Scientist: The target is large ribosomal subunit protein bL9: MQVILLDKVVHLGNIGDQVNVKSGFARNFLIPQGKAVMATKANIEYFEARRAELEAKAAEVLAAAQARAAKLAELGSVTIASKAGDEGRLFGSITTRDVADAVTAAGVEVAKSEVRLSTGPIRTLGDHEVKFQLHGEVFATINVIVVAE

The starting antibody Fv, numbered sequentially along its heavy (H:) and light (L:) chains, is: VH: EVQLQESGPSLVKPSQTLSLTCSVTGDSIDIYLWSWIRKFPGNKLEYMGYIDDEGETYYHPSLKSRISITRDTSKNQYYLQLNSVTTEDTATYYCASDDFDVWGAGTTVTVSS VL: DIVLTQSPATLSVTPGDSVSLSCRASQSVKAMLHWYQQKSHESPRLLIKYADLRDSGIPSRFSGSGSGTDFTLSINSVETEDFGMYFCQQAYGAVWTFGGGTKLEIK

The two are predicted to dock like this:
Amino acid sequence: MQVILLDKVVHLGNIGDQVNVKSGFARNFLIPQGKAVMATKANIEYFEARRAELEAKAAEVLAAAQARAAKLAELGSVTIASKAGDEGRLFGSITTRDVADAVTAAGVEVAKSEVRLSTGPIRTLGDHEVKFQLHGEVFATINVIVVAE
Amino acid sequence: EVQLQESGPSLVKPSQTLSLTCSVTGDSIDIYLWSWIRKFPGNKLEYMGYIDDEGETYYHPSLKSRISITRDTSKNQYYLQLNSVTTEDTATYYCASDDFDVWGAGTTVTVSS
Amino acid sequence: DIVLTQSPATLSVTPGDSVSLSCRASQSVKAMLHWYQQKSHESPRLLIKYADLRDSGIPSRFSGSGSGTDFTLSINSVETEDFGMYFCQQAYGAVWTFGGGTKLEIK
């Protein structure tokens, strides 16, 4: 079965490539997940005319994510004030939303879904390294400094 | 210029098999995809399935147990068989090219006792 | 199956009016949406392919727009020959489906 890829598929091809695959793989995986369409005469003609546009769009999205990563690297750190009790423990916690809001307020727009807190919410004062996933292939890290209010 | 023409019976009894022929001129059916579509009373269109350039078929899941699409490349024709018909299969049946730019004239089939 | 919902079901207009017909998909079909016209006793006729590309020989008063889930067919200055049924169709999914249609009729 011939299909046209709508996304890069590892070990299969790039956006706009016409590839031959087993029909079950196309109909049960690639097509339902929006990763391919059938290689009809009309689709072949349409996507050939659009190949450069599709590649440019993908490159534009990647470049925008890379630009945000560079801005996060320049920012380096953000400070969040929170109420703390004895021995530096917070009364509450600092969540992905709190980090995203603080970073956005500092001039780099980030969604909470892009924040990665691998050990869960922050519950102590001090320096915390926080990772961001801005794109499937683009990551950044900043230092979140939690201080007492 | 590609042209498609449906032919077959206009009346079929319940429980029988509906058999239609699509004759194609101006292009070879051993390339691209070739489709069957039907239009019910009340203007509802249903895509039924296709046969491809390798003779491989795809059928709408609701029809899969009853439908067969075949071809004869030497006659440049492809065929629809729909088994065990009921009155709910009364419709106008169209054959169409894979980009749906060219449709046959349609043939109305009534399923009635 | 991807469900296509067309609205309105019926649109009554006077020749010379401009109209818009809506097609909404139950999930994204990207740009893989086509528009057809069907007049009484005729086969469907392809008007717009890939959301916004007029098929060869289609008058410039027909135009399409949209992507993803929301699509519009526009007819600028309706002519008497334009009355009939209009269907959208998606060719994105594994199962190709049609909308329920919009009837364009004289007021």

Colleague: All structures and binding outcomes here are predictions, with no measurements behind them.

Scientist: Is binding to the target lower or higher after L:M32F?

Colleague: Higher, as predicted. In CDR-L1, methionine rests against target residues V37 and F47 (target residues carry no prefix). Phenylalanine keeps both and also reaches L6 and N43, so its broad ring probably fills this largely hydrophobic patch better. This becomes the best design so far.

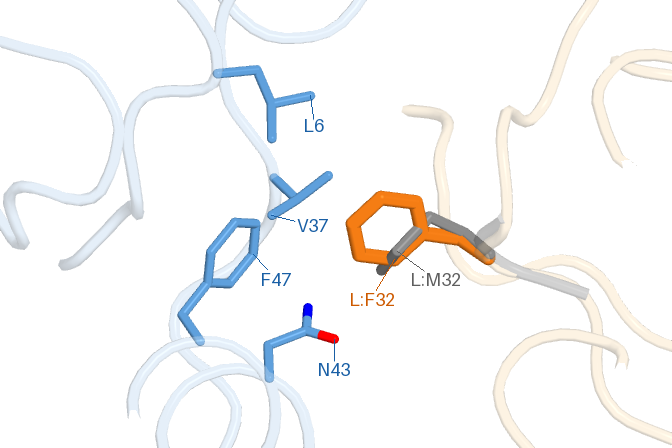
L:M32F, with the old side chain in gray, the new in orange, and target residues L6, V37, N43 and F47 in blue. Here and below, any dashes link polar atoms that lie close in one sampled model; the description keeps to bonds found in a majority of the models.

Scientist: Up, down or flat: binding after L:F32M+L:Y50V?

Colleague: Far down in the prediction, and no reliable bound structure emerges. The mutant gives up the new ring along with the CDR-L2 tyrosine, which lies against A42 and Y46 and hydrogen-bonds to N43 and the backbone of A42 and N43. Both losses may matter, and neither mutation is kept.

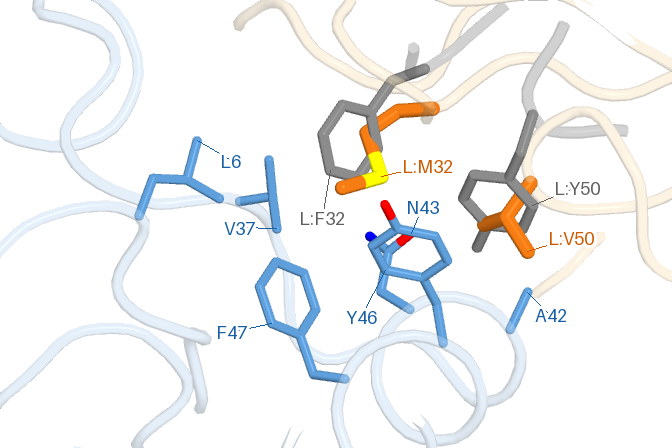
L:F32M+L:Y50V with target residues L6, V37, A42, N43, Y46 and F47.

Scientist: With H:D98W, does the binder become less sticky toward the target?

Colleague: Yes, it is predicted to be much less sticky. The CDR-H3 aspartate sits against T40 and K41 and hydrogen-bonds to the K41 backbone. Tryptophan is bulky and lacks the carboxylate, which may explain why the mutant cannot be placed with confidence. Aspartate stays.

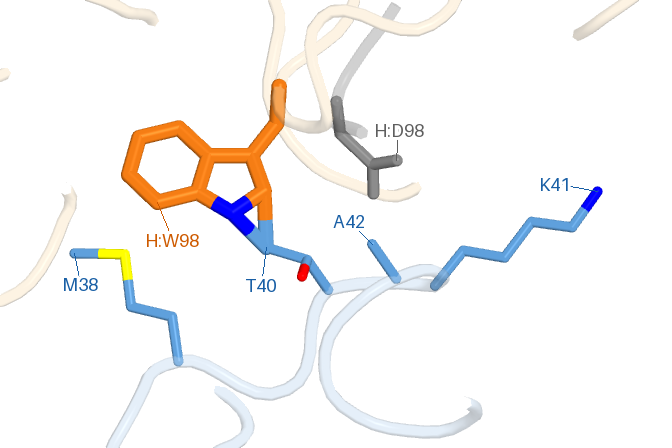
H:D98W beside target residues M38, T40, K41 and A42.

Scientist: Is binding lower or higher after H:Y32R+L:Y92E?

Colleague: Predicted binding is far lower, with no dependable placement, so the pair is dropped. H:Y32 in CDR-H1 leans on K41, and L:Y92 in CDR-L3 covers L6 and V37. Arginine near a lysine and glutamate on a hydrophobic patch are both plausible liabilities, but their effects cannot be separated.

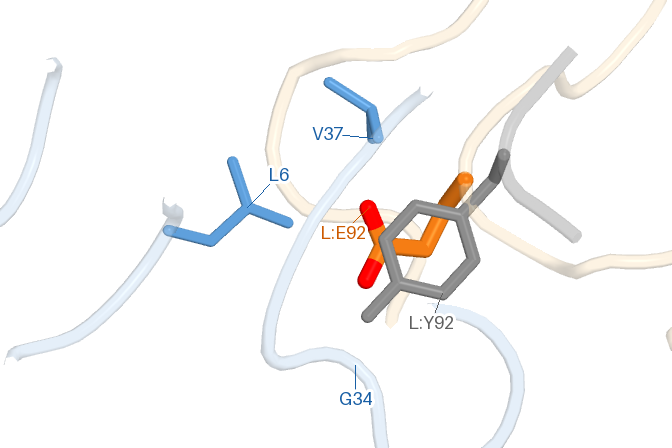
L:Y92E near target residues L6, G34 and V37.

Scientist: Up, down or flat after L:Y50L alone?

Colleague: Down, by prediction, and how the mutant sits is uncertain. Leucine is hydrophobic, but offers neither a ring for Y46 nor a hydroxyl for A42 and N43. That suggests greasiness alone is not enough here, and tyrosine remains.

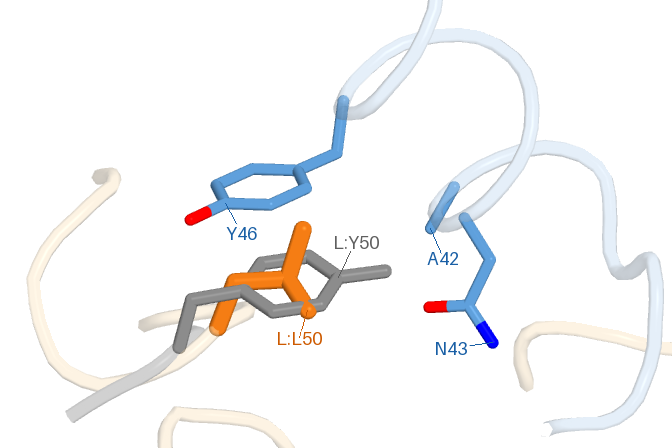
L:Y50L with target residues A42, N43 and Y46.

Scientist: Does H:Y58L+L:F32I make the binder less sticky?

Colleague: Yes, less sticky as modelled. Leucine in CDR-H2 still meets R27, as tyrosine does, but the hydrogen bond from H:Y50 to R27 disappears. Isoleucine holds V37 and F47 while losing L6 and N43. Either site could be responsible, and the best design so far is unchanged.

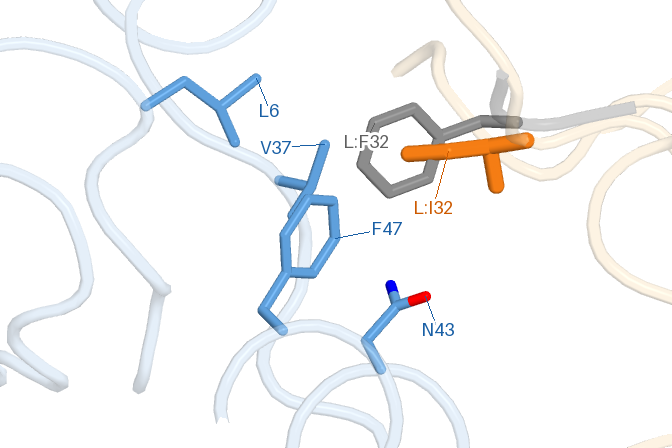
L:F32I among target residues L6, V37, N43 and F47.

Scientist: Is binding lower or higher with H:D98E+L:Y92M?

Colleague: Predicted binding is higher. The longer glutamate keeps the T40 contact and the K41 backbone bond, though it no longer packs against K41. Methionine retains L6 and V37 and adds G34. Elsewhere, H:D99 gains hydrogen bonds to T40 and the A42 backbone, and L:K30 to the G34 backbone, while H:L33 leaves T40. The benefit may come from this wider settling, so neither mutation alone gets the credit. Both carry forward.

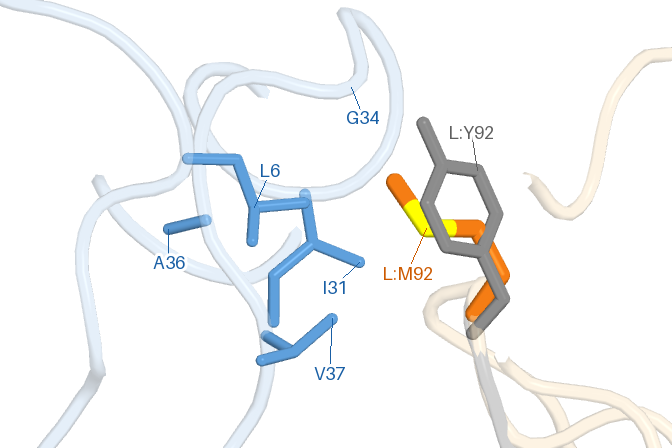
L:Y92M with target residues L6, I31, G34, A36 and V37.

Scientist: Up, down or flat: H:Y58F+L:A91F?

Colleague: Down, in the prediction. H:F58 still lies along R27, and L:F91, despite its size, only grazes V37 and N43, where alanine grazes V37. H:D99 loses its hydrogen bond to T40, which may contribute. Neither mutation is retained.

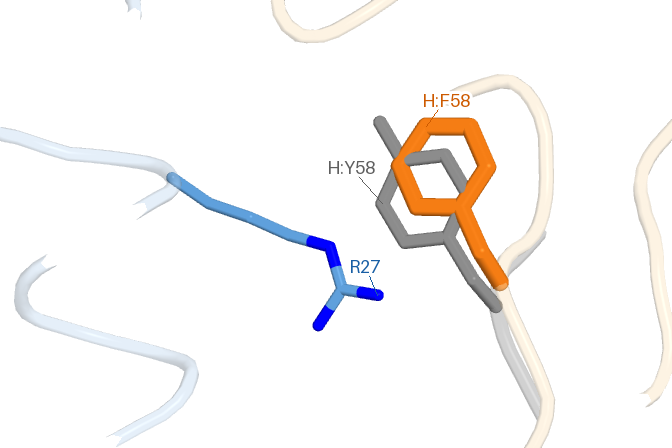
H:Y58F beside target residue R27.

Scientist: With L:F32K+L:Y50F, is the binder less sticky?

Colleague: Yes, it is expected to be far less sticky, and no trustworthy complex emerges. Lysine brings charge to the position facing L6, V37 and F47, while phenylalanine removes the hydroxyl available to A42 and N43. Either could hurt, and the pair is discarded.

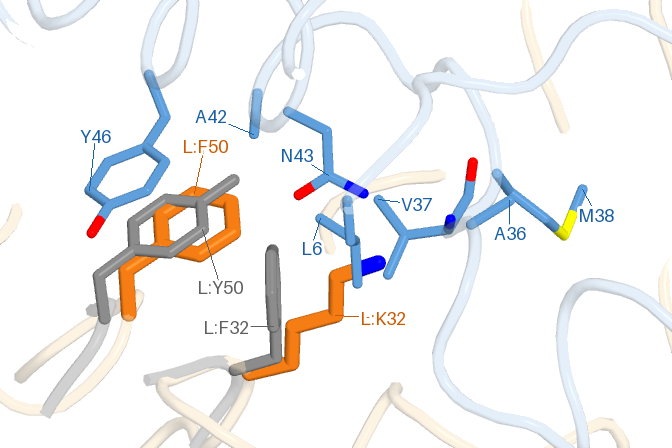
L:F32K+L:Y50F laid onto the earlier design's pose, with target residues including L6, V37, A42, N43 and Y46.

Scientist: Is binding lower or higher after L:R54L?

Colleague: Neither; predicted binding is essentially the same. This CDR-L2 position makes no lasting target contact as arginine or leucine, which probably explains the indifference. Arginine stays.

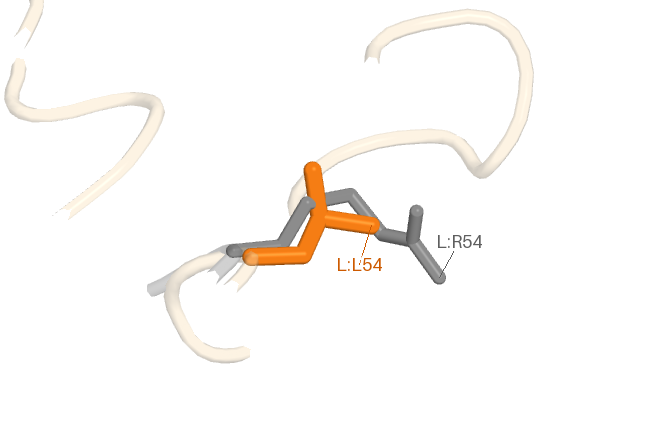
L:R54L, with no target residue close enough to draw.

Scientist: Up, down or flat after H:Y32M+L:L53I?

Colleague: Flat, as computed. Isoleucine takes over leucine's contact with Y46, while methionine lets go of K41. The tyrosine's contact with K41 therefore seems dispensable, at least in this pairing. The best design so far stands.

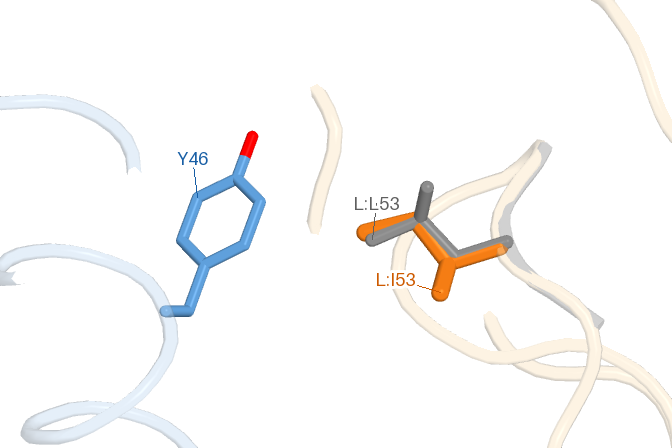
L:L53I next to target residue Y46.

Scientist: Does L:A94Q leave the binder less sticky?

Colleague: Yes, less sticky in the prediction, so it is not kept. Alanine and glutamine both only brush R27 and I31 from CDR-L3, and the contacts do not explain the drop.

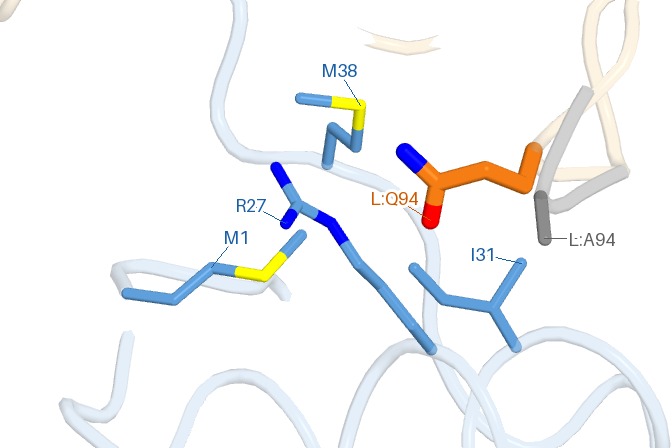
L:A94Q with target residues M1, R27, I31 and M38.

Scientist: Is binding lower or higher after L:K30R+L:G93F?

Colleague: Higher, as modelled. Arginine preserves lysine's contact with L6 and its bond to the G34 backbone, and adds a hydrogen bond to the L6 backbone and a salt bridge with D7. Its branched, charged tip can serve several partners at once. Phenylalanine settles against I31 and P32, where glycine hardly reaches I31. Either or both could supply the gain, and both enter the best design so far.

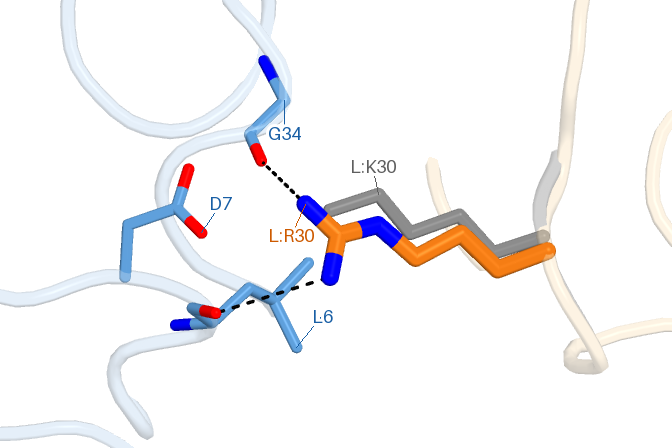
L:K30R with target residues L6, D7 and G34.

Scientist: Up, down or flat: binding after L:A94L?

Colleague: Up, by prediction. Alanine only skims I31, whereas leucine rests on M38, and H:L33 now meets M38 too. Given the glutamine result, this site may prefer hydrophobic bulk to polar bulk, although neighboring L:F93 is absent from that earlier mutant. Leucine is kept.

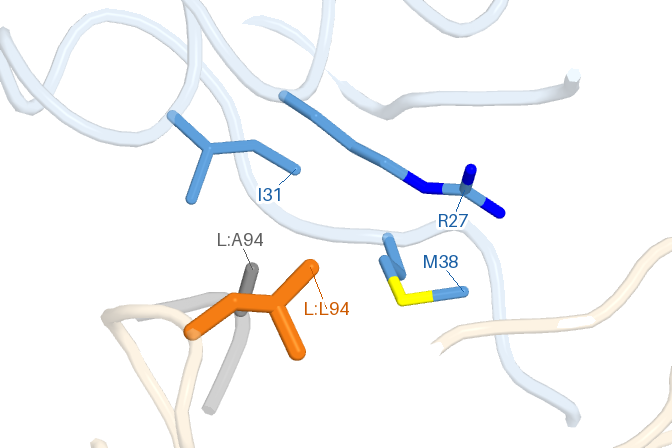
L:A94L near target residues R27, I31 and M38.

Scientist: With H:Y58E+H:D101E, does the binder become less sticky?

Colleague: No, it is predicted to be about equally sticky. H:E58 replaces tyrosine's packing against R27 with a salt bridge, possibly an even trade. H:E101 just brushes K41, where aspartate has no stable contact. Neither mutation is adopted.

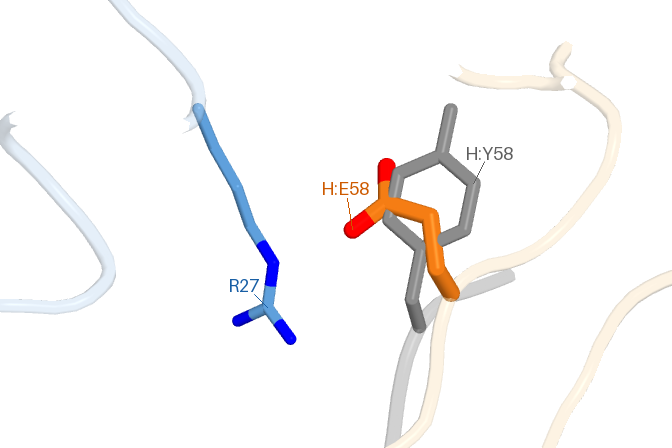
H:Y58E beside target residue R27.

Scientist: Which design is best overall?

Colleague: The one carrying H:D98E+L:K30R+L:M32F+L:Y92M+L:G93F+L:A94L. It is predicted to bind far better than the start, with a confidently modelled interface.

Its sequence is: VH: EVQLQESGPSLVKPSQTLSLTCSVTGDSIDIYLWSWIRKFPGNKLEYMGYIDDEGETYYHPSLKSRISITRDTSKNQYYLQLNSVTTEDTATYYCASEDFDVWGAGTTVTVSS VL: DIVLTQSPATLSVTPGDSVSLSCRASQSVRAFLHWYQQKSHESPRLLIKYADLRDSGIPSRFSGSGSGTDFTLSINSVETEDFGMYFCQQAMFLVWTFGGGTKLEIK

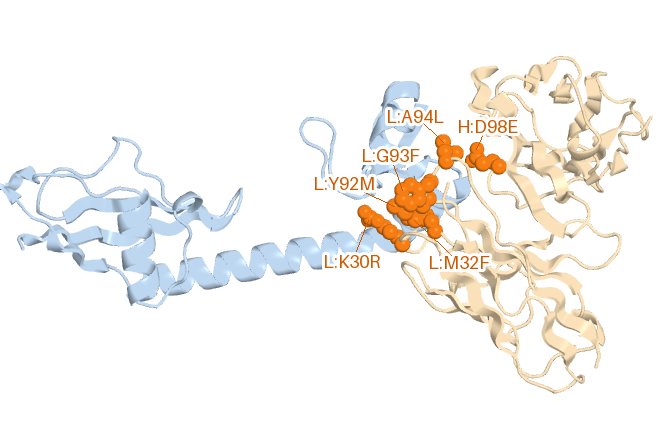
The final complex, with the target pale blue, the binder pale orange and side chains that differ from the start as orange spheres.

Scientist: What does this target want from a binder?

Colleague: The predictions favor hydrophobic cover for L6, V37, M38 and F47. The clearest evidence is for the aromatic L:F32, and for L:L94, which joins L:W96, H:L33 and H:Y50 around M38. L:M92 and L:F93 extend the cover toward G34 and P32, though each is supported only as part of a pair.

They also favor polar groups that reach the target's backbone: tyrosine at L:50 for A42 and N43, acidic side chains at H:98 and H:99 along T40 to A42, and probably arginine at L:30 for L6 and G34, with D7 as its charge partner. H:Y50 hydrogen-bonds to R27, and H:58 appears able to meet that residue with tyrosine or glutamate.

They disfavor aliphatic replacements for L:Y50, tryptophan at H:98 and glutamine at L:94. Judging from paired mutations, charge at L:32 or L:92, facing the hydrophobic patch, is also best avoided.